Student: The target is a plasmid stabilization system protein from Streptomycetaceae: MSHTVVWEHAAAEGLKRLRARYGDAVKPFVRAVNALGSDPEPPASSKLGGTSLRRLRVGDFRATYEIDGTRIAVKILTVGATPA

The starting nanobody, numbered sequentially along its chain, is: DVQLVESGGGLVQPGGSLRLSCAASGRLSDNYLVGWFRQAPGKEREFVVAIRIRPGTNDAVSLEGRFTISRDNAKNTVYLQINSLRPEDTAVYYCASLGPGRGIFVLNPEPYDYWGQGTLVTVSS

Structure prediction before any mutation:
Amino acid sequence: MSHTVVWEHAAAEGLKRLRARYGDAVKPFVRAVNALGSDPEPPASSKLGGTSLRRLRVGDFRATYEIDGTRIAVKILTVGATPA
Amino acid sequence: DVQLVESGGGLVQPGGSLRLSCAASGRLSDNYLVGWFRQAPGKEREFVVAIRIRPGTNDAVSLEGRFTISRDNAKNTVYLQINSLRPEDTAVYYCASLGPGRGIFVLNPEPYDYWGQGTLVTVSS
């Protein structure tokens, strides 16, 4: 089943900031987020307990998203701790 | 109904620059999303950059600073500027539009309603 991956305003703004700060390192992360359309619950993703939200982890990057019918709504992008 | 025509593709050297145009025959009203995608041989179409059409200032998202997108309101045309070209940029570049009602960025090709026929960019090694 294929889902439409929609980047909500906060996620799109987050992507601009991550690209500006981390450059090409964000490309595999964006590919993985877009691939949620083909595989909405990959092994790198886990459900945030007590919510409808899921979190995809790709290296140091995280995407918080929701599966809403045939849409995947990407809501927030964050960065975990990163060694220098 | 919108028809899109890309132009500006060609053969370029690594490190060079190229400006692609996407001319629309129908009106691109406010909050239309226009995206550029590319497809290398044997690969799926992948996202390059998108712009949300707005009066005055436009809002855009790209994966790399090398790709910038702009709009000429008077000409109903969207431009993709590609700098620091690399051999892996060799692909057919497509522009596509998604009408209002989405209001957000869409970085996957499947939801886009209208597509151009593409323009080939070849970066020699």

All structures and binding effects here are computed and have not been tested experimentally.

Should I prioritize R102A+P111L in the binder's CDR3? R102 has no steady contact, while P111 rests on target T4.

Tutor: No, predicted binding falls. The candidate has no reliable pose. Proline's rigidity may help shape the loop, but either substitution could be responsible.

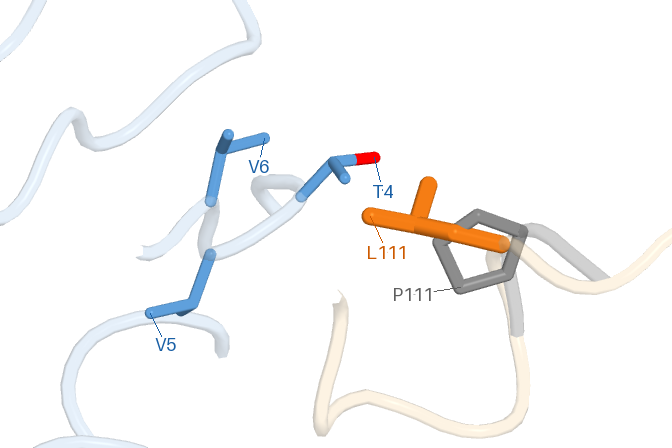
P111L overlaid on the earlier pose near T4, V5 and V6, with the old side chain gray, the new one orange and target residues blue. Throughout, dashed lines are the polar contacts of just the one model drawn; only those that persist from model to model count as bonds in the text.

Student: Does F105T+L107I strengthen the hold? In CDR3, F105 makes a backbone hydrogen bond with target W7 and touches target A12, while L107 lies against that same tryptophan.

Tutor: No, modelled binding gets weaker, and the docking is uncertain. Both new residues branch close to the backbone, which may fit this patch poorly.

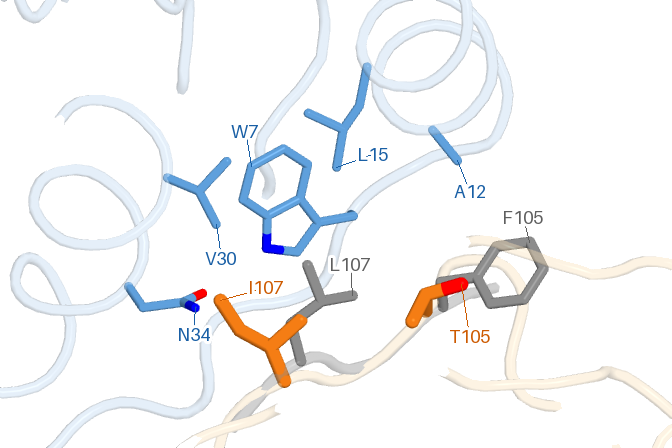
F105T+L107I overlaid on the earlier pose near target W7, A12 and L15.

Student: How would binding shift with L107I alone, at the target W7 contact?

Tutor: It is predicted to weaken, with no clear pose. Isoleucine is about as large and hydrophobic as leucine, so shape probably matters here.

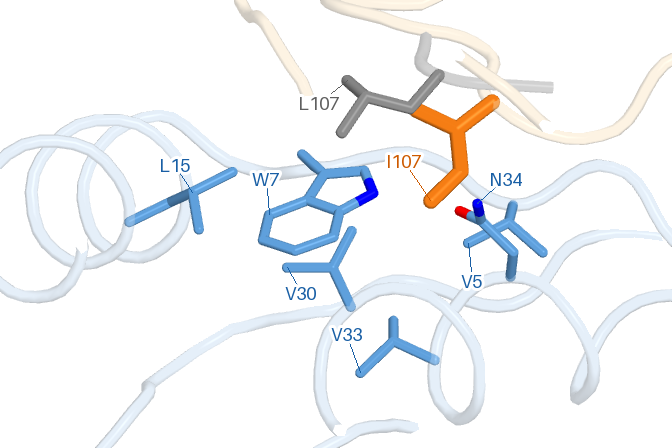
L107I beside target W7, V30 and N34.

Student: What would you expect from N108L? This CDR3 asparagine touches target N34 and hydrogen-bonds to its backbone.

Tutor: Expect weaker binding. No convincing complex emerges, perhaps because leucine's side chain cannot hydrogen-bond. The starting design remains the template.

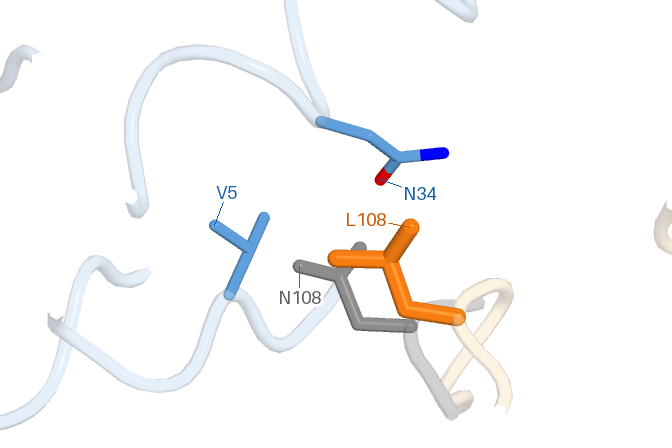
N108L beside target V5 and N34.

Student: Should I prioritize G103R+I104T in CDR3? G103 has no consistent contact, and I104 sits against target V6.

Tutor: Yes, predicted binding rises, and this becomes the template. R103 grazes target W7 and H9, while T104 contacts target V6, W7 and E8, although framework R86 loses its salt bridge to target D24. Threonine may suit this partly polar strand edge, but the two effects cannot be separated.

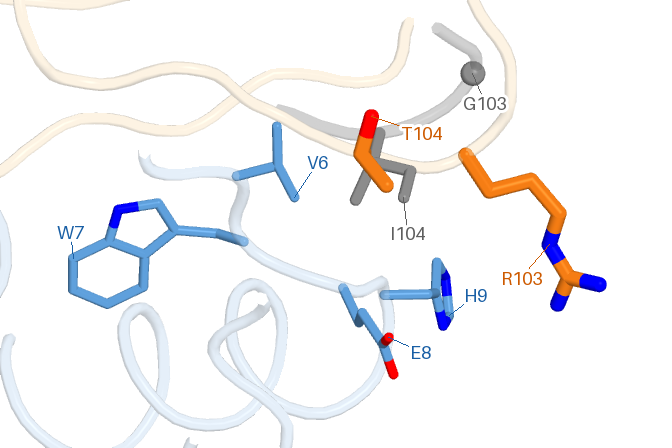
G103R+I104T beside target V6, W7, E8 and H9.

Student: Does F105W+N108Y tighten the grip? F105 contacts target W7 and A12, and N108 touches target N34.

Tutor: Yes, modelled binding strengthens greatly, and both carry forward. W105 keeps phenylalanine's contacts, including the backbone hydrogen bond. Y108 still touches target N34, but also reaches target M1 and V5 and hydrogen-bonds to the V5 backbone. Its ring and hydroxyl plausibly bridge the target's first strand and a helix, though tryptophan may contribute too.

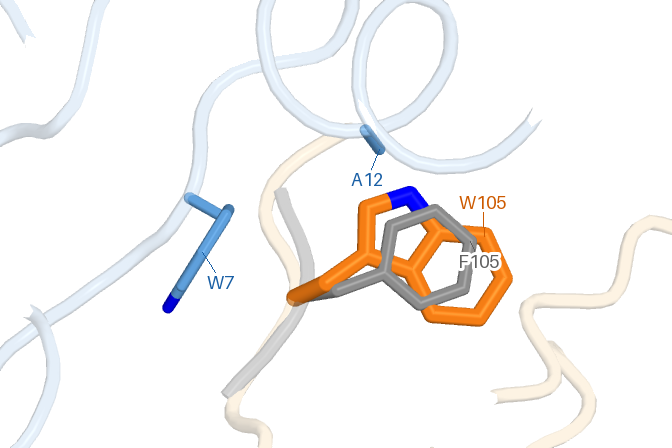
F105W beside target W7 and A12.

Student: How would binding respond to R103Q? The arginine only brushes target W7, E8 and H9.

Tutor: It is predicted to strengthen, so Q103 joins the template. Glutamine brushes the same three residues, and the contacts do not explain the gain.

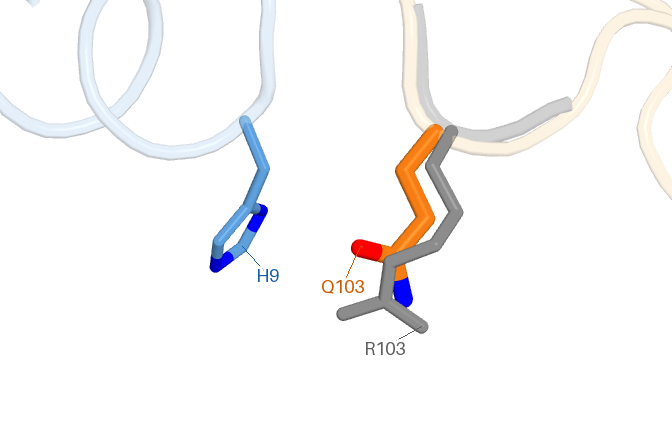
R103Q beside target H9.

Student: What would you expect from Y108I+E110D? Y108 spans target M1, V5 and N34, while E110, also in CDR3, has no steady partner.

Tutor: Expect much weaker binding. I108 retains only target N34, and D110 finds no partner either. Framework E64 gains packing against target K27, but losing tyrosine's reach and hydrogen bond probably outweighs that.

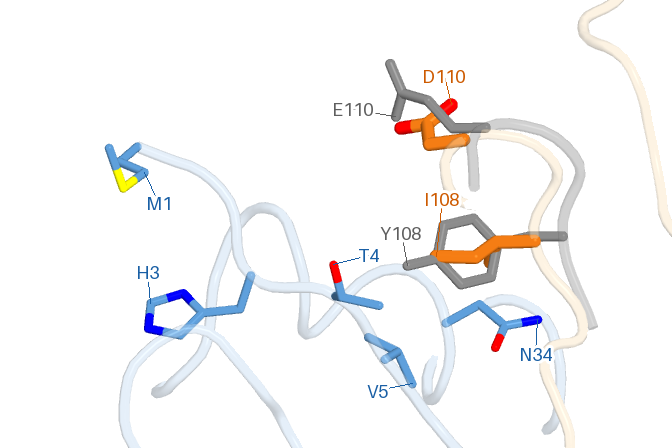
Y108I+E110D near target M1, V5 and N34.

Student: Should I prioritize Y108N, putting the original residue back at that three-way contact?

Tutor: No, predicted binding falls sharply. N108 touches only target N34. Since W105 is still present, this isolates tyrosine's value, which likely comes from reaching target M1 and V5.

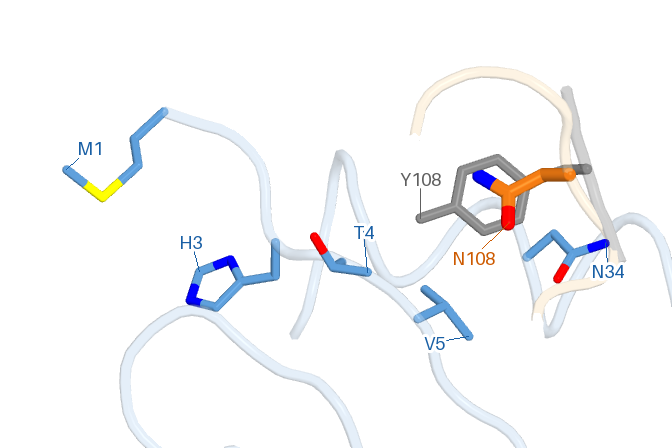
Y108N near target M1, V5 and N34.

Student: Does L107H+E110R strengthen the hold? In this template, L107 lies against target W7 and its backbone hydrogen-bonds to target N34, while E110 has no lasting contact.

Tutor: No, modelled binding gets far weaker, without a dependable pose. Polar histidine may suit the hydrophobic patch poorly, though the charge reversal at 110 could also matter.

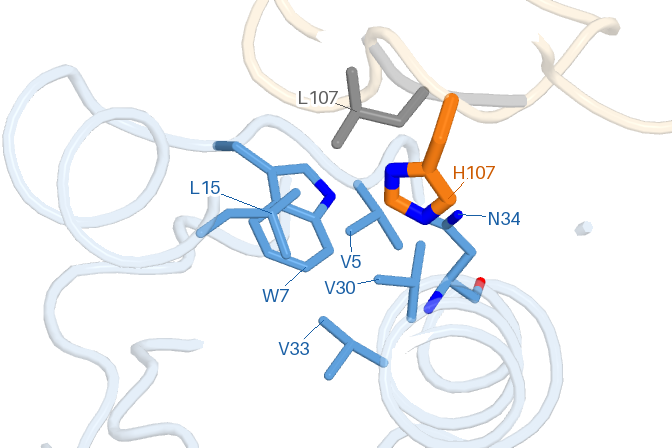
L107H overlaid on the earlier pose near target W7, V30 and N34.

Student: How would binding shift with D59A+L107I? D59, in CDR2, forms a salt bridge with target K16 but sits near the like-charged target E13. L107 contacts target W7 and N34.

Tutor: It is predicted to weaken greatly, and the placement is unresolved. Alanine removes both an attraction and a possible repulsion. L107I was already unfavorable alone, so this says little about D59.

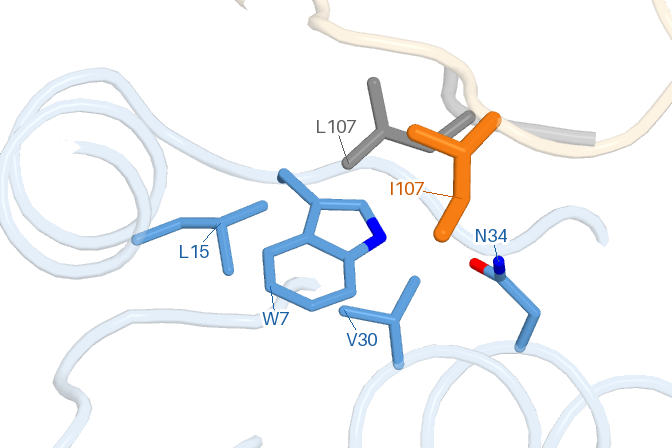
L107I overlaid on the earlier pose near target W7, L15 and N34.

Student: What would you expect from Y108M+P111A? These positions cover target M1, V5 and N34, and target T4, respectively.

Tutor: Expect much weaker binding, with no settled pose. Methionine lacks the ring and hydroxyl, and alanine may loosen the loop; either could hurt.

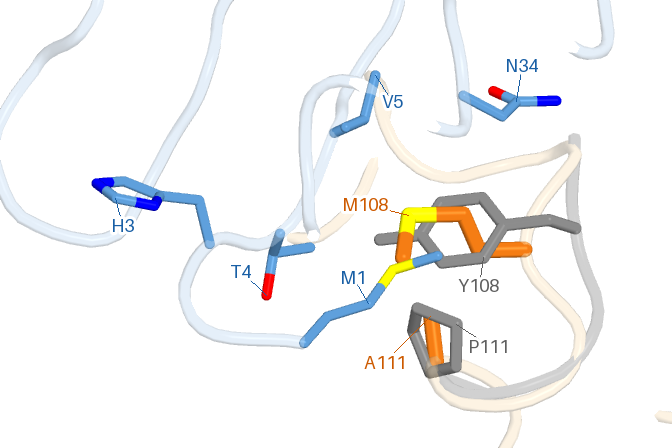
Y108M+P111A overlaid on the earlier pose near target M1, T4, V5 and N34.

Student: Should I prioritize W105L+L107I? Both current residues engage target W7, with W105 also on target A12 and L107 on target N34.

Tutor: No, predicted binding drops steeply, and no trustworthy pose appears. Losing the aromatic surface may add to isoleucine's cost, but that is not isolated.

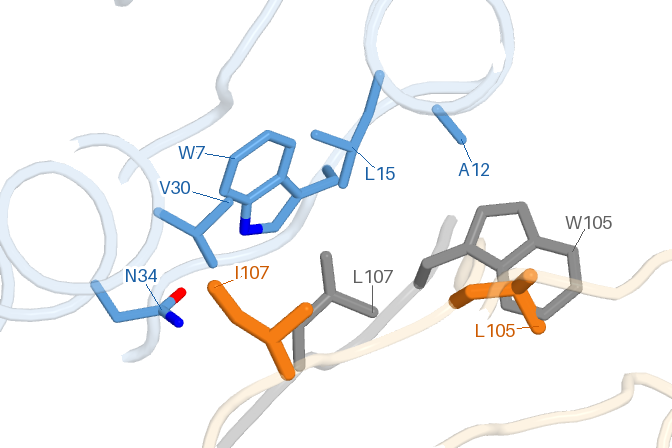
W105L+L107I overlaid on the earlier pose near target W7, A12 and L15.

Student: Does L107F+Y108E improve the grip? The pair currently contacts target M1, V5, W7 and N34.

Tutor: No, modelled binding gets far weaker, and the docking is ambiguous. Phenylalanine may crowd leucine's site, while glutamate would bring a charge to largely nonpolar partners.

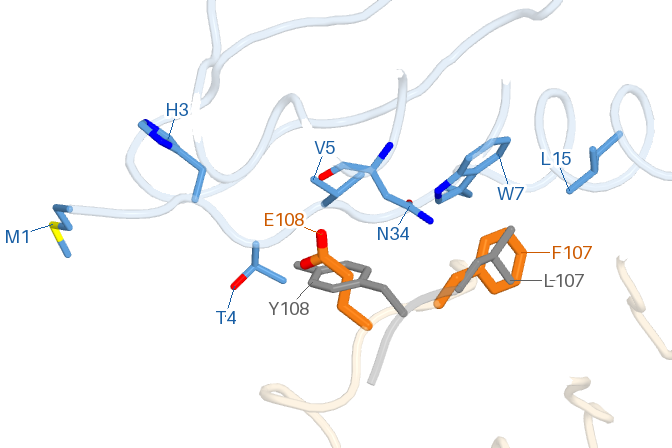
L107F+Y108E near target M1, V5, W7 and N34.

Student: How would binding shift with E110Y, given that the glutamate has no steady target contact?

Tutor: It is predicted to weaken greatly, leaving no well-defined pose. The contacts offer no explanation. A bulky ring or the lost charge might disturb the loop.

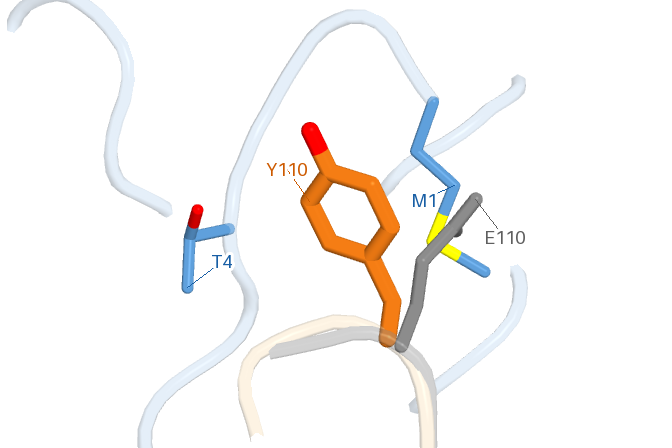
E110Y overlaid on the earlier pose near target M1 and T4.

Student: What would you expect from W105F+Y108L? W105 meets target W7 and A12, and Y108 meets target M1, V5 and N34.

Tutor: Expect much weaker binding, with the pose in doubt. Phenylalanine made the same contacts in earlier templates, so losing tyrosine is the likelier cause.

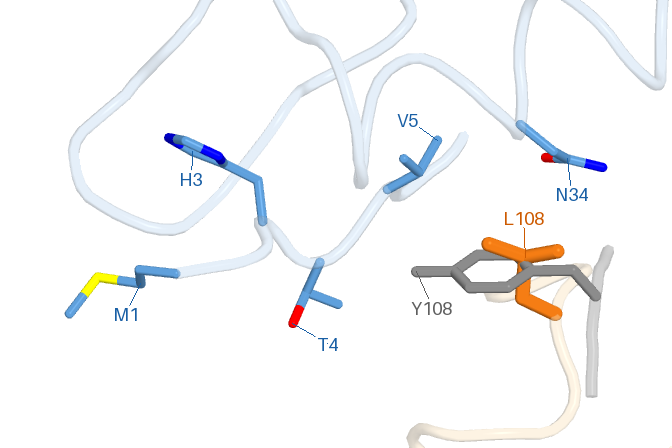
Y108L near target M1, V5 and N34.

Student: Should I prioritize T104M+L107F? T104 now rests on target V6 and E8, and L107 on target W7 and N34.

Tutor: No, predicted binding falls sharply. The binder shifts, M104 only skims target W7, and F107 has no steady contact. Framework A60 also loses its backbone hydrogen bond to target K16. The larger side chains may not fit the earlier arrangement.

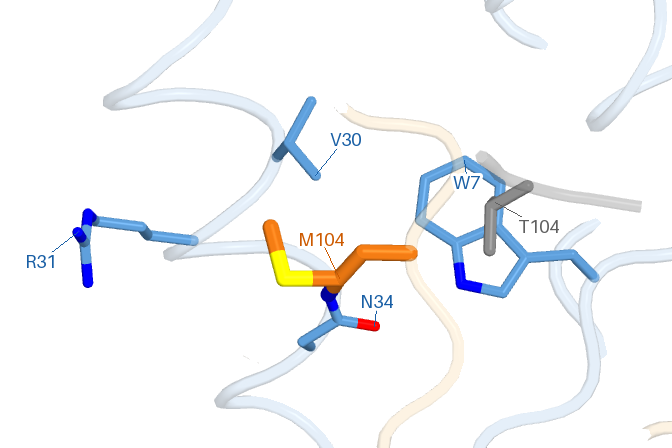
T104M, with the earlier binder overlaid on the new pose, near target W7, V30, R31 and N34.

Student: Which design comes out best overall?

Tutor: The template carrying G103Q+I104T+F105W+N108Y has a confidently modelled interface and is predicted to bind far better than the start: DVQLVESGGGLVQPGGSLRLSCAASGRLSDNYLVGWFRQAPGKEREFVVAIRIRPGTNDAVSLEGRFTISRDNAKNTVYLQINSLRPEDTAVYYCASLGPGRQTWVLYPEPYDYWGQGTLVTVSS

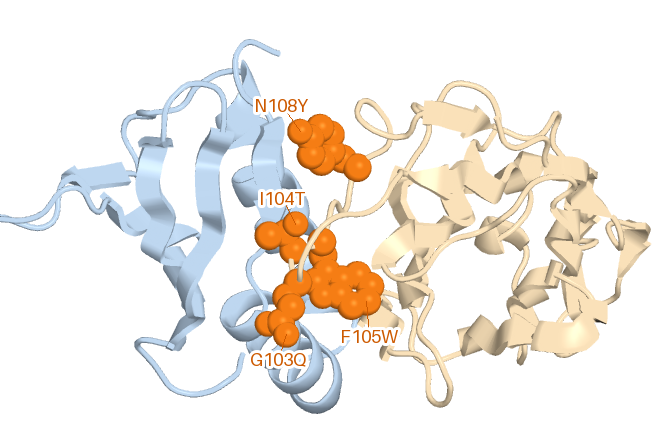
The final complex, with the target pale blue, the binder pale orange and side chains that differ from the start as orange spheres.

Student: What does this target want from a binder?

Tutor: The predictions favor a CDR3 that lies along the target's first strand and reaches the helix at target N34. The clearest preferences are tyrosine at 108, bridging target M1, V5 and N34, and leucine at 107, against target W7. They also favor glutamine over arginine at 103. T104 on target V6 and E8, W105 on target W7 and A12, and P111 on target T4 are worth keeping, though none was varied alone.

Outside CDR3, the modelled interface uses acidic D59 and E64 against target K16 and K27, hydrophobic L63 against target L15 and V30, and backbone hydrogen bonds from A60 and L63 to target K16 and R19. These contacts remain largely unprobed.

The predictions argue against smaller or nonaromatic replacements for Y108, against even a conservative swap at L107, and against assuming that a residue without steady contacts, such as E110, is free to change.